# Side-chain replacements in a minibinder against archaeal SRP19

The target is the 19 kDa protein of an archaeal signal recognition particle (SRP19), which binds the particle's RNA. Its site is rich in lysine and arginine and is made of loops and short stretches of helix.

Target sequence: MGHGDDMVIWLANIDAARSRSEGRKLAKGVSLKGPQLKELSKAAHNIGLQSQRESEKKYPKDRANTDAPLDGRITVTKKYSKSKTLKLLADEVRRLRKEKSDQ

Starting minibinder, 93 residues: MKEEFKEALEEYIKENIDENKAKNFSKLGNQVIEEVMAEFKKQGKDDSPDANDELEEKAEAIVKKKASSKEQFDKLGDIADILLLDYIDKLEQ

Backbone model:
Amino acid sequence: MGHGDDMVIWLANIDAARSRSEGRKLAKGVSLKGPQLKELSKAAHNIGLQSQRESEKKYPKDRANTDAPLDGRITVTKKYSKSKTLKLLADEVRRLRKEKSDQ
Amino acid sequence: MKEEFKEALEEYIKENIDENKAKNFSKLGNQVIEEVMAEFKKQGKDDSPDANDELEEKAEAIVKKKASSKEQFDKLGDIADILLLDYIDKLEQ
Repeated sequence: MGHGDDMVIWLANIDAARSRSEGRKLAKGVSLKGPQLKELSKAAHNIGLQSQRESEKKYPKDRANTDAPLDGRITVTKKYSKSKTLKLLADEVRRLRKEKSDQ
Repeated sequence: MKEEFKEALEEYIKENIDENKAKNFSKLGNQVIEEVMAEFKKQGKDDSPDANDELEEKAEAIVKKKASSKEQFDKLGDIADILLLDYIDKLEQ
């Protein structure tokens, strides 16, 4: 209630191909290979969070590097800590990827 | 809880750390466990999202202090994240 701000989740935060120096915030073994914003957005809604995509935002560590990719971010309702939110999102994306491949 | 973390560290080393680096990494990992657990105790049972975010920042600071390379920062950081998530899950019980 008094902490009703949104939480920012960068693709870099959950990307298994990045080191923690490059912005990863979730343990590599449970992070995602090639995460996409629309996967995170759908995962957020599925676990009960409201979200908004900001695909043209550059990760802060990359802003001085013109060669760094535009990874983008989502903002989600702050319901859990960032670490817990990242874990829940990764688990749900993984579930959705499995569901899609079974189709 | 401390013994569970030490077991998780040993499994992590077995799967992720070159054999010739395992002894040094084990020493550093146990130091991270000790200091991160001390921070868990200070927080007590406050499981609010903001409190747990602060704990994550403190754990990262501990890892940064212990790590002497980007590889160590990456690996010890993953250990700290695993400990934090396990701790948060136990608070919810």

The binder's third and fourth helices face two target segments, S19 to K28 and K78 to K87. All structures and outcomes here are computed, and no affinity has been measured. Each trial changes the binder and is compared with the current lead, initially the starting design.

## Trial 1: D78Q+D89P

Binder D78 forms salt bridges with target R20 and R24, touches A27 and hydrogen-bonds to the K28 backbone. Binder D89 pairs with target K84. Replacing both is predicted to impair binding greatly, and no reliable complex emerges. Glutamine removes a charge, while proline removes another and probably distorts helix 4, so either could be responsible.

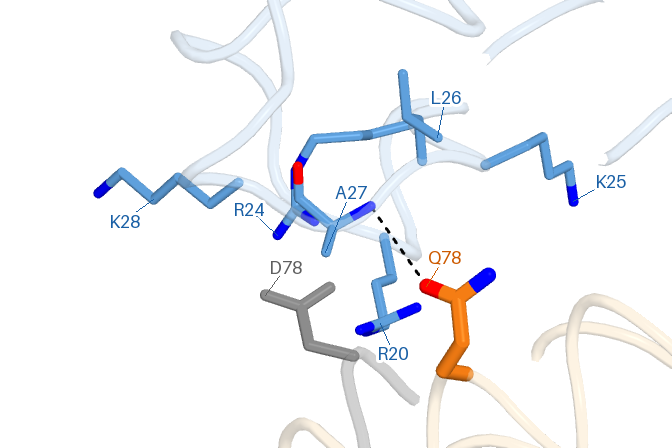
D78Q beside target R20 and R24 to K28, with the old side chain gray, the new one orange and the target blue. Each close-up shows one of several predicted models, with close polar atoms joined by dashes; the discussion ignores those that don't recur across predictions.

## Trial 2: D78V

This time only the aspartate between target R20 and R24 changes. Predicted binding is far weaker, with no dependable placement of the binder. Valine can neither pair with arginine nor hydrogen-bond through its side chain, which likely explains the loss.

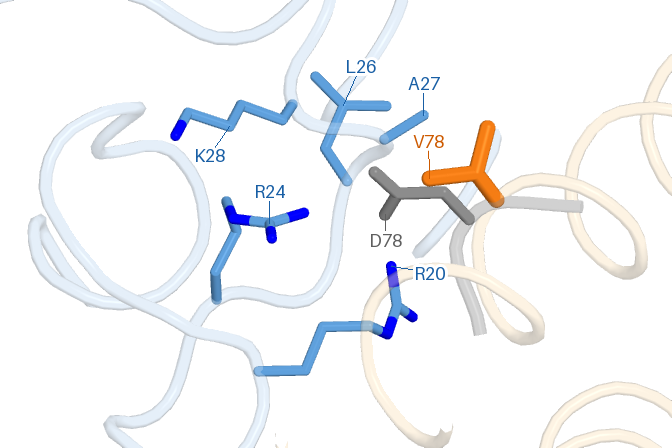
D78V laid onto the earlier pose, near target R20, R24, A27 and K28.

## Trial 3: F73E+D78W

Binder F73 rests against target R20, one of the arginines that D78 engages. The pair of replacements is computed to be very unfavorable, and the docking becomes uncertain. Tryptophan brings uncharged bulk to a charged spot and glutamate gives up an aromatic contact; their effects cannot be separated.

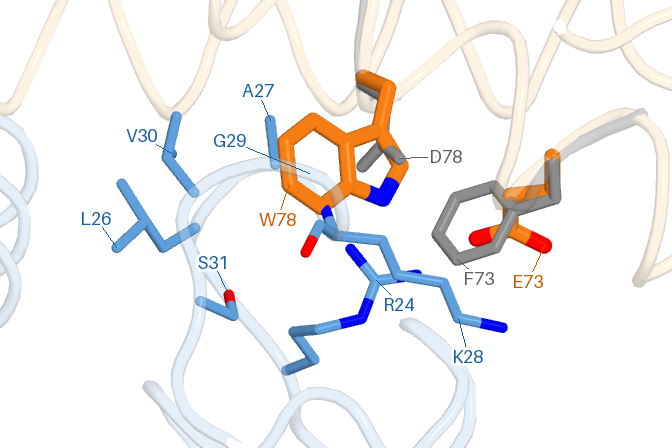
D78W+F73E laid onto the earlier pose, with target R24 and L26 to S31.

## Trial 4: K66Y

K66, in binder helix 3, has no lasting contact with the target. Predicted binding is essentially unchanged, and the starting design remains the current lead. The tyrosine finds no partner either. A salt bridge from binder E60 to target K25 disappears, suggesting that it is dispensable.

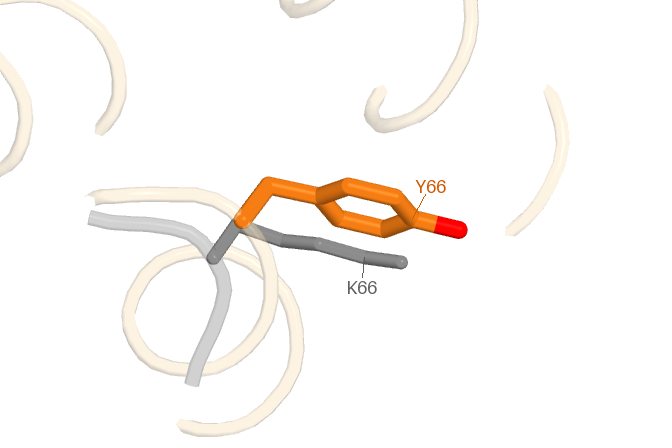
K66Y, with no target residue near enough to draw.

## Trial 5: S69T+F73Y

Binder S69 sits in a loop without steady target contact, while F73 lies against target R20. These replacements are predicted to improve binding, and both enter the current lead. Y73 keeps the R20 contact and also reaches S21, T69 stays clear, and the bridge from binder E60 to target K25 again goes. Tyrosine's polar tip plausibly suits this arginine and serine surface, though T69 may contribute indirectly.

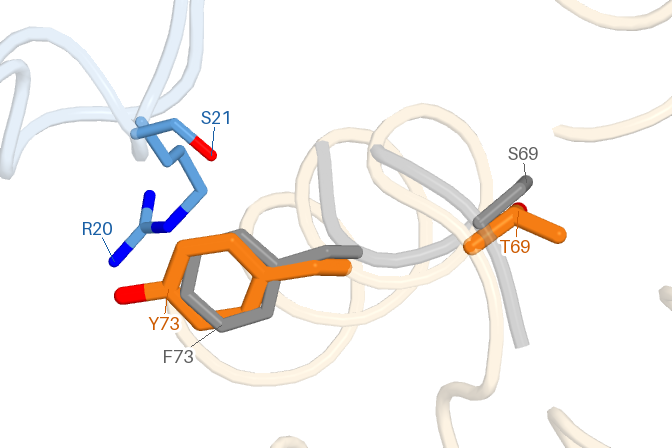
F73Y+S69T, with target R20 and S21.

## Trial 6: E39V+D81N

E39, in binder helix 2, does not engage the target. Binder D81 hydrogen-bonds to target S83 and the A27 backbone. Predicted binding is stronger, and both replacements are carried forward.

N81 retains those bonds, adds one to the target K25 backbone and nestles against L26 and A27, although binder E56 loses contacts with target S81 and S83. An amide can donate hydrogen bonds as well as accept them, which may suit exposed backbone better than a carboxylate. V39 makes no contact, but its share is unknown.

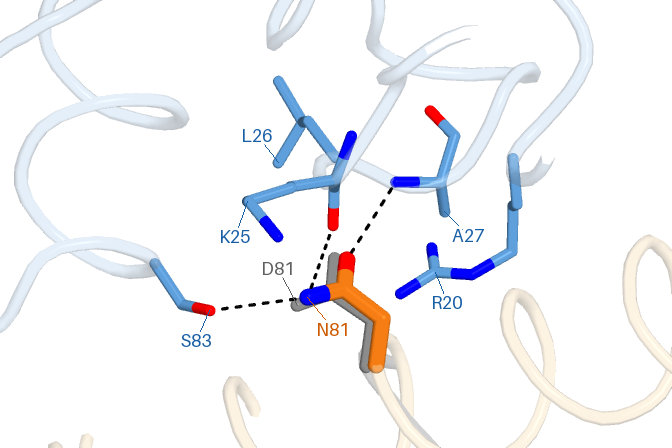
D81N beside target R20, K25, L26, A27 and S83.

## Trial 7: D50W+D78E

Binder D50 pairs with target K78, and binder D78 with target R20 and R24. The variant is computed to be strongly unfavorable, and its position on the target is unresolved. Tryptophan removes an acid at one segment of the site while glutamate lengthens an acid at the other, so both could be disturbed.

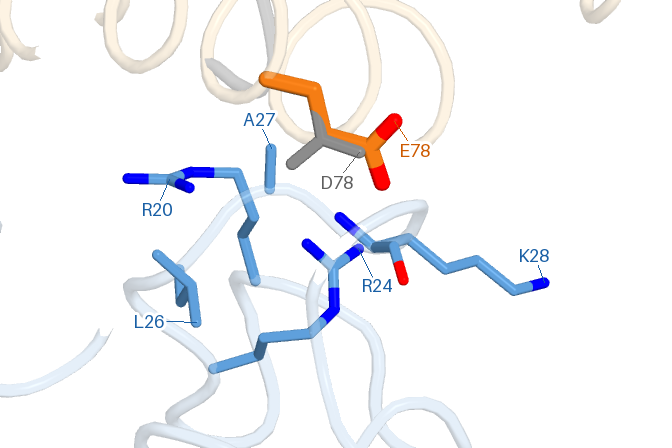
D78E laid onto the earlier pose, near target R20, R24, A27 and K28.

## Trial 8: D78E

Alone, this replacement keeps the charge facing target R20 and R24 and adds one methylene. Predicted binding falls sharply. E78 still reaches R24, A27 and K28, but the R20 salt bridge is gone. Binder D74 loses target S19 and R24 while gaining a bond to the S21 backbone, and binder N81 no longer lies snugly against target A27. The pocket apparently needs aspartate's short reach as well as its charge.

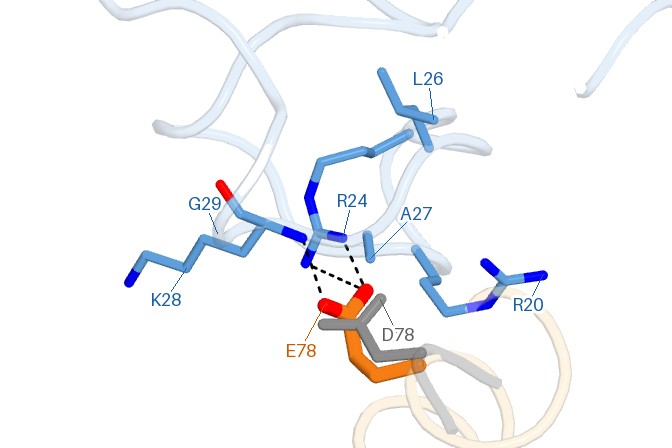
D78E among target R20, R24 and L26 to G29.

## Trial 9: D47N

D47 lies in the binder loop before helix 3 and has no persistent target partner. Asparagine here is computed to be favorable and joins the current lead. It has no partner either, so the contacts do not explain the gain.

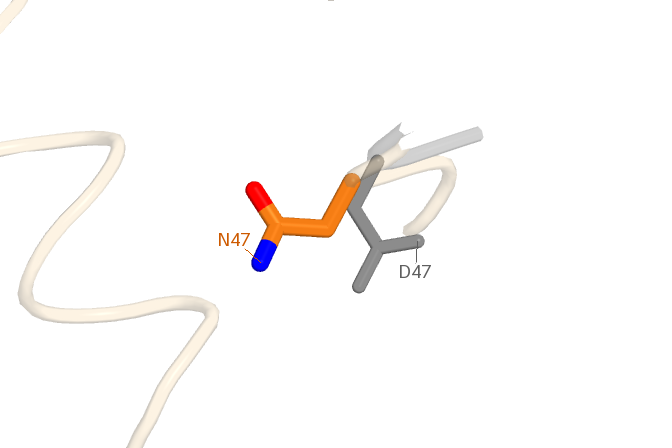
D47N, with no target residue within drawing range.

## Trial 10: D53Y+Y73E+D78E

Binder D53 pairs with target K78, touches S81 and hydrogen-bonds to the K82 backbone. Binder Y73 leans on target R20, and D78 bridges R20 and R24. Predicted binding is much weaker, with no trustworthy arrangement of the chains. D78E alone was already costly, so little can be inferred about the other replacements.

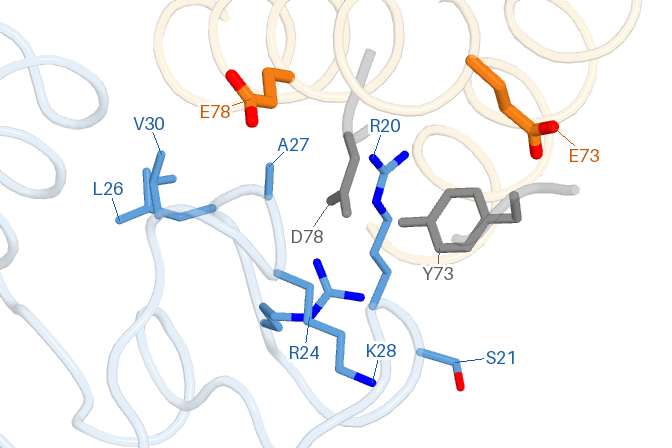
D78E+Y73E near target R20, S21, R24, L26 to K28 and V30.

## Trial 11: Y73F+N81H

Binder Y73 contacts target R20, while N81 fits against L26 and A27 and bonds to the K25 and A27 backbone. The change is predicted to impair binding. F73 still meets R20. H81 touches target L26 and hydrogen-bonds to S83 but loses the backbone bonds, and binder E60 regains target K25. Histidine's ring may fit the loop less well than an amide, though the missing tyrosine hydroxyl could also matter.

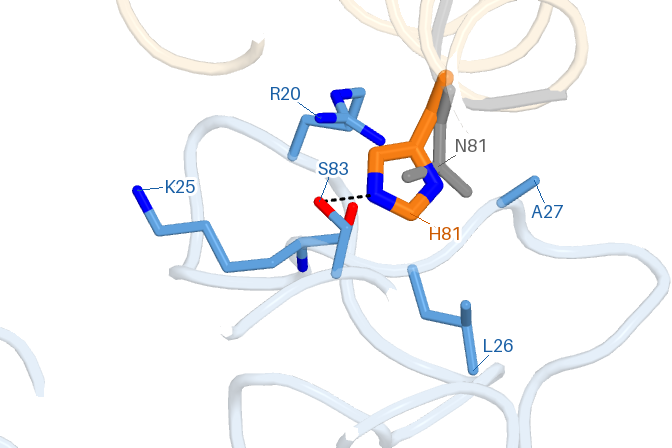
N81H beside target R20, K25, L26, A27 and S83.

## Trial 12: D78S

Serine takes the place of the aspartate that links target R20, R24 and the K28 backbone. The result is computed to be highly unfavorable, with no convincing docked structure. A small polar group seems insufficient without the negative charge.

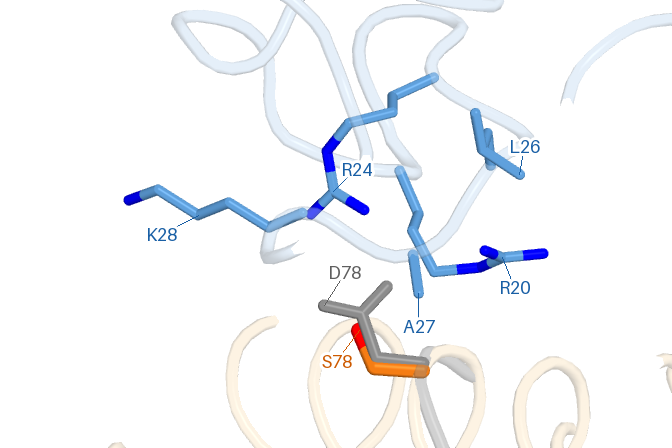
D78S laid onto the earlier pose, near target R20, R24, A27 and K28.

## Trial 13: E57K

E57, in binder helix 3, holds no steady contact with the target. Reversing its charge is predicted to impair binding severely, and the model cannot place the binder with confidence. No direct contact of E57 accounts for this.

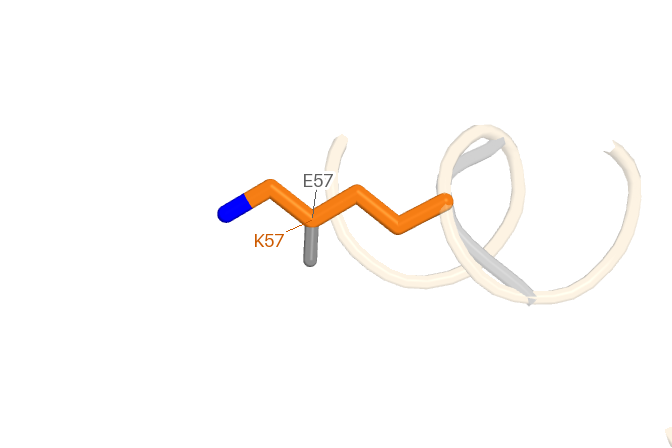
E57K laid onto the earlier pose, with no target residue close enough to show.

## Trial 14: E56Q+Y73N+D74N

Binder E56 hydrogen-bonds to target S83, and Y73 contacts R20. Binder D74 touches target S19, bonds to the R20 backbone and pairs with R24. Predicted binding drops steeply and the complex is poorly defined. Losing two acids and an aromatic ring probably weakens the hold on this basic surface, but no replacement can be singled out.

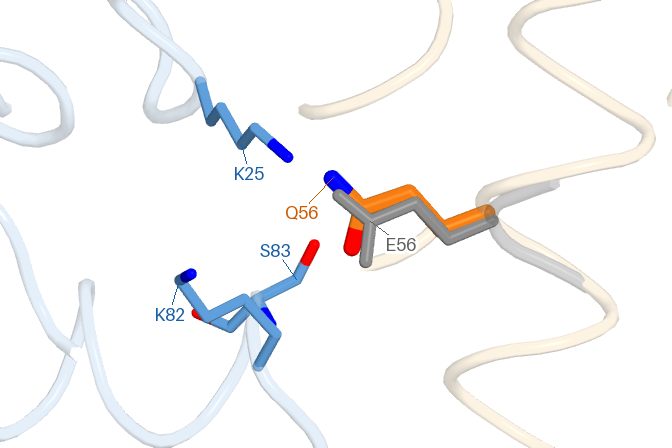
E56Q laid onto the earlier pose, with target K25, K82 and S83.

## Trial 15: D53Y+L85M

Binder D53 engages target K78, S81 and the K82 backbone, and L85 lies across S83 and K87. Together the replacements are computed to be very unfavorable. M85 keeps leucine's partners, and binder E56 gains a bond to the target S83 backbone. Y53 touches target M7, K78 and K82 but makes neither the salt bridge nor the backbone bond. That loss is the likelier cause, though it is not tested alone.

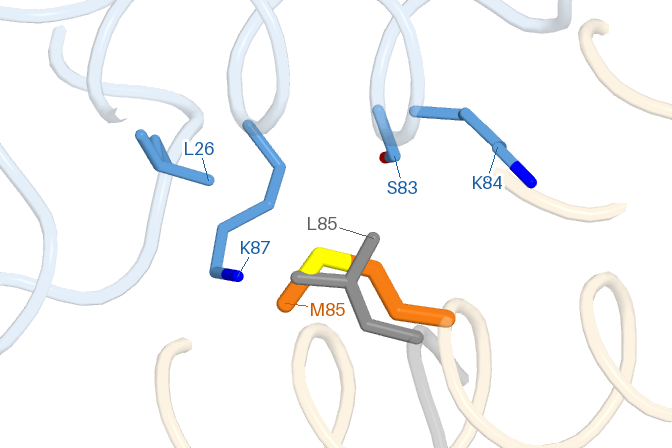
L85M beside target L26, S83, K84 and K87.

## Trial 16: L55A+E57K+D89K

L55 and E57, in binder helix 3, lack regular target contacts, whereas D89 pairs with target K84. The combination is predicted to improve binding, and all three replacements pass into the current lead.

None of the new side chains steadily touches the target, so the contacts offer no explanation. The D89 salt bridge is evidently expendable in this setting. E57K, so damaging alone, is accommodated here, which suggests that its effect depends on the accompanying replacements.

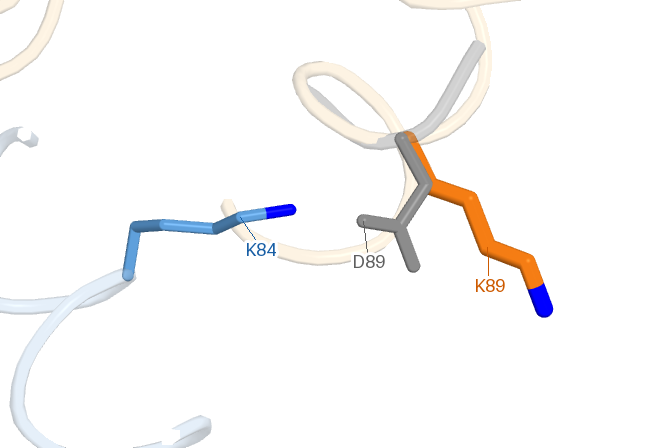
D89K with target K84.

## Trial 17: K2L+E34D+A61K

These positions, in binder helices 1, 2 and 3, make no sustained target contact. Predicted binding stays about level, and the replacements are not kept. The new side chains also stay out of the interface, which fits the neutral result.

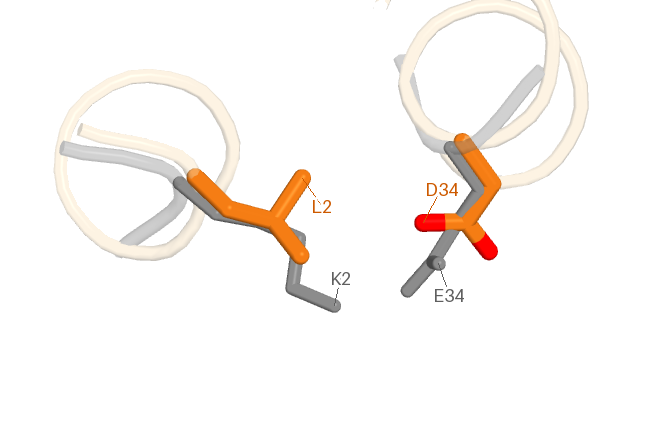
K2L+E34D, with no target residue near enough to appear.

## Trial 18: E7K+E10K+D74E

E7 and E10, in binder helix 1, do not engage the target, while D74 contacts S19, the R20 backbone and R24. The computed effect is neutral, so the current lead stands. The lysines find no partners, and E74 preserves the aspartate's contacts. Position 74 appears to have room for a longer acid, unlike position 78.

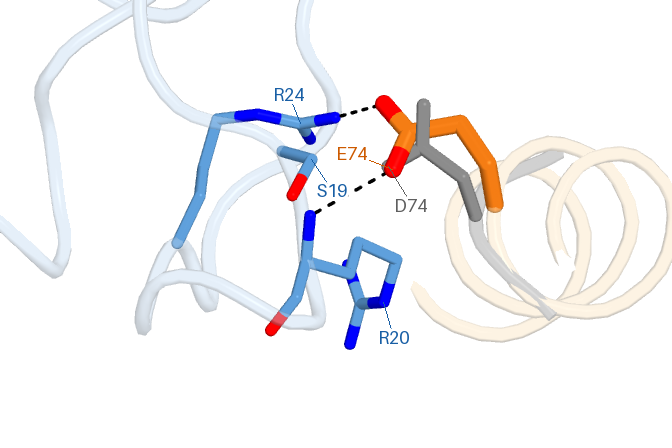
D74E beside target S19, R20 and R24.

## Trial 19: E34D

E34, in binder helix 2, has no stable partner on the target. Shortening it leaves predicted binding much as it was, and the replacement is dropped. D34 keeps the charge and likewise stays out of contact.

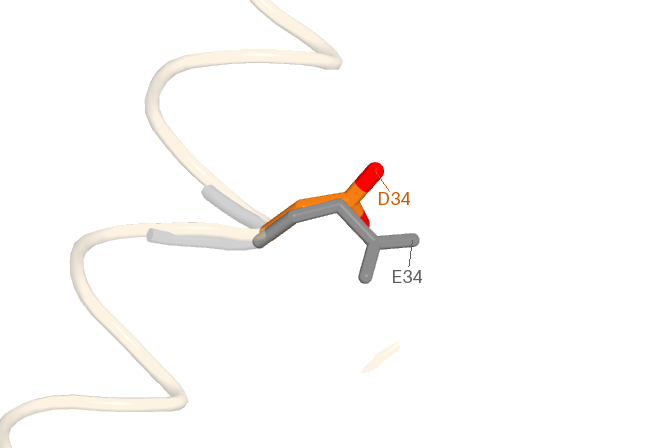
E34D, with no target residue close enough to draw.

## The final design and what the target wants

The best design comes from trial 16 and carries E39V+D47N+L55A+E57K+S69T+F73Y+D81N+D89K. Its predicted binding is far stronger than the starting design's, and its interface is modelled with confidence.

Final sequence: MKEEFKEALEEYIKENIDENKAKNFSKLGNQVIEEVMAVFKKQGKDNSPDANDEAEKKAEAIVKKKASTKEQYDKLGDIANILLLDYIKKLEQ

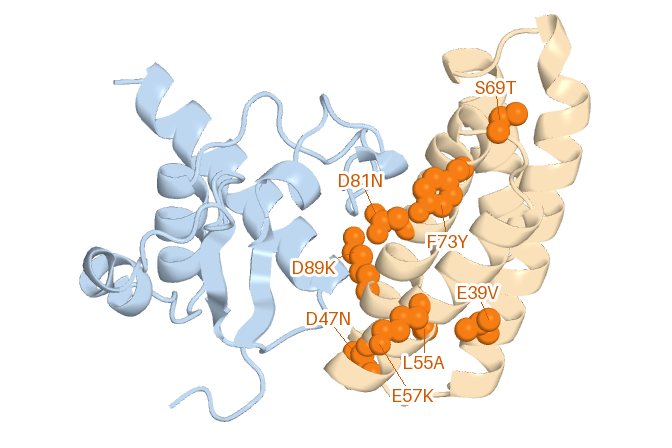
The whole final complex, with the target pale blue, the binder pale orange and side chains that differ from the start as orange spheres.

Above all, the predictions favor aspartate at binder position 78, between target R20 and R24 and beside the K28 backbone. Valine, serine and even glutamate are each very costly there. Around it they favor an acid of either length at 74 for target R24, tyrosine at 73 against R20 and S21, and asparagine at 81 for the K25 and A27 backbone. These neighboring preferences are less certain because they come from combined replacements.

At the other segment, the favored design keeps binder D50 and D53 paired with target K78, P49 against Y80 and E56 bonded to S83. Along helix 4, binder I82 meets target A27, L85 lies across S83 and K87, and E92 pairs with K84.

The predictions argue against any change at 78 and, more tentatively, against aromatics in place of the acids at 50 and 53, loss of the ring at 73, histidine at 81 and proline in helix 4. Not every salt bridge needs preserving, since those of binder E60 and D89 are lost along the way. Positions outside the interface can shift predicted binding in either direction, so each is best judged in the context of the whole sequence.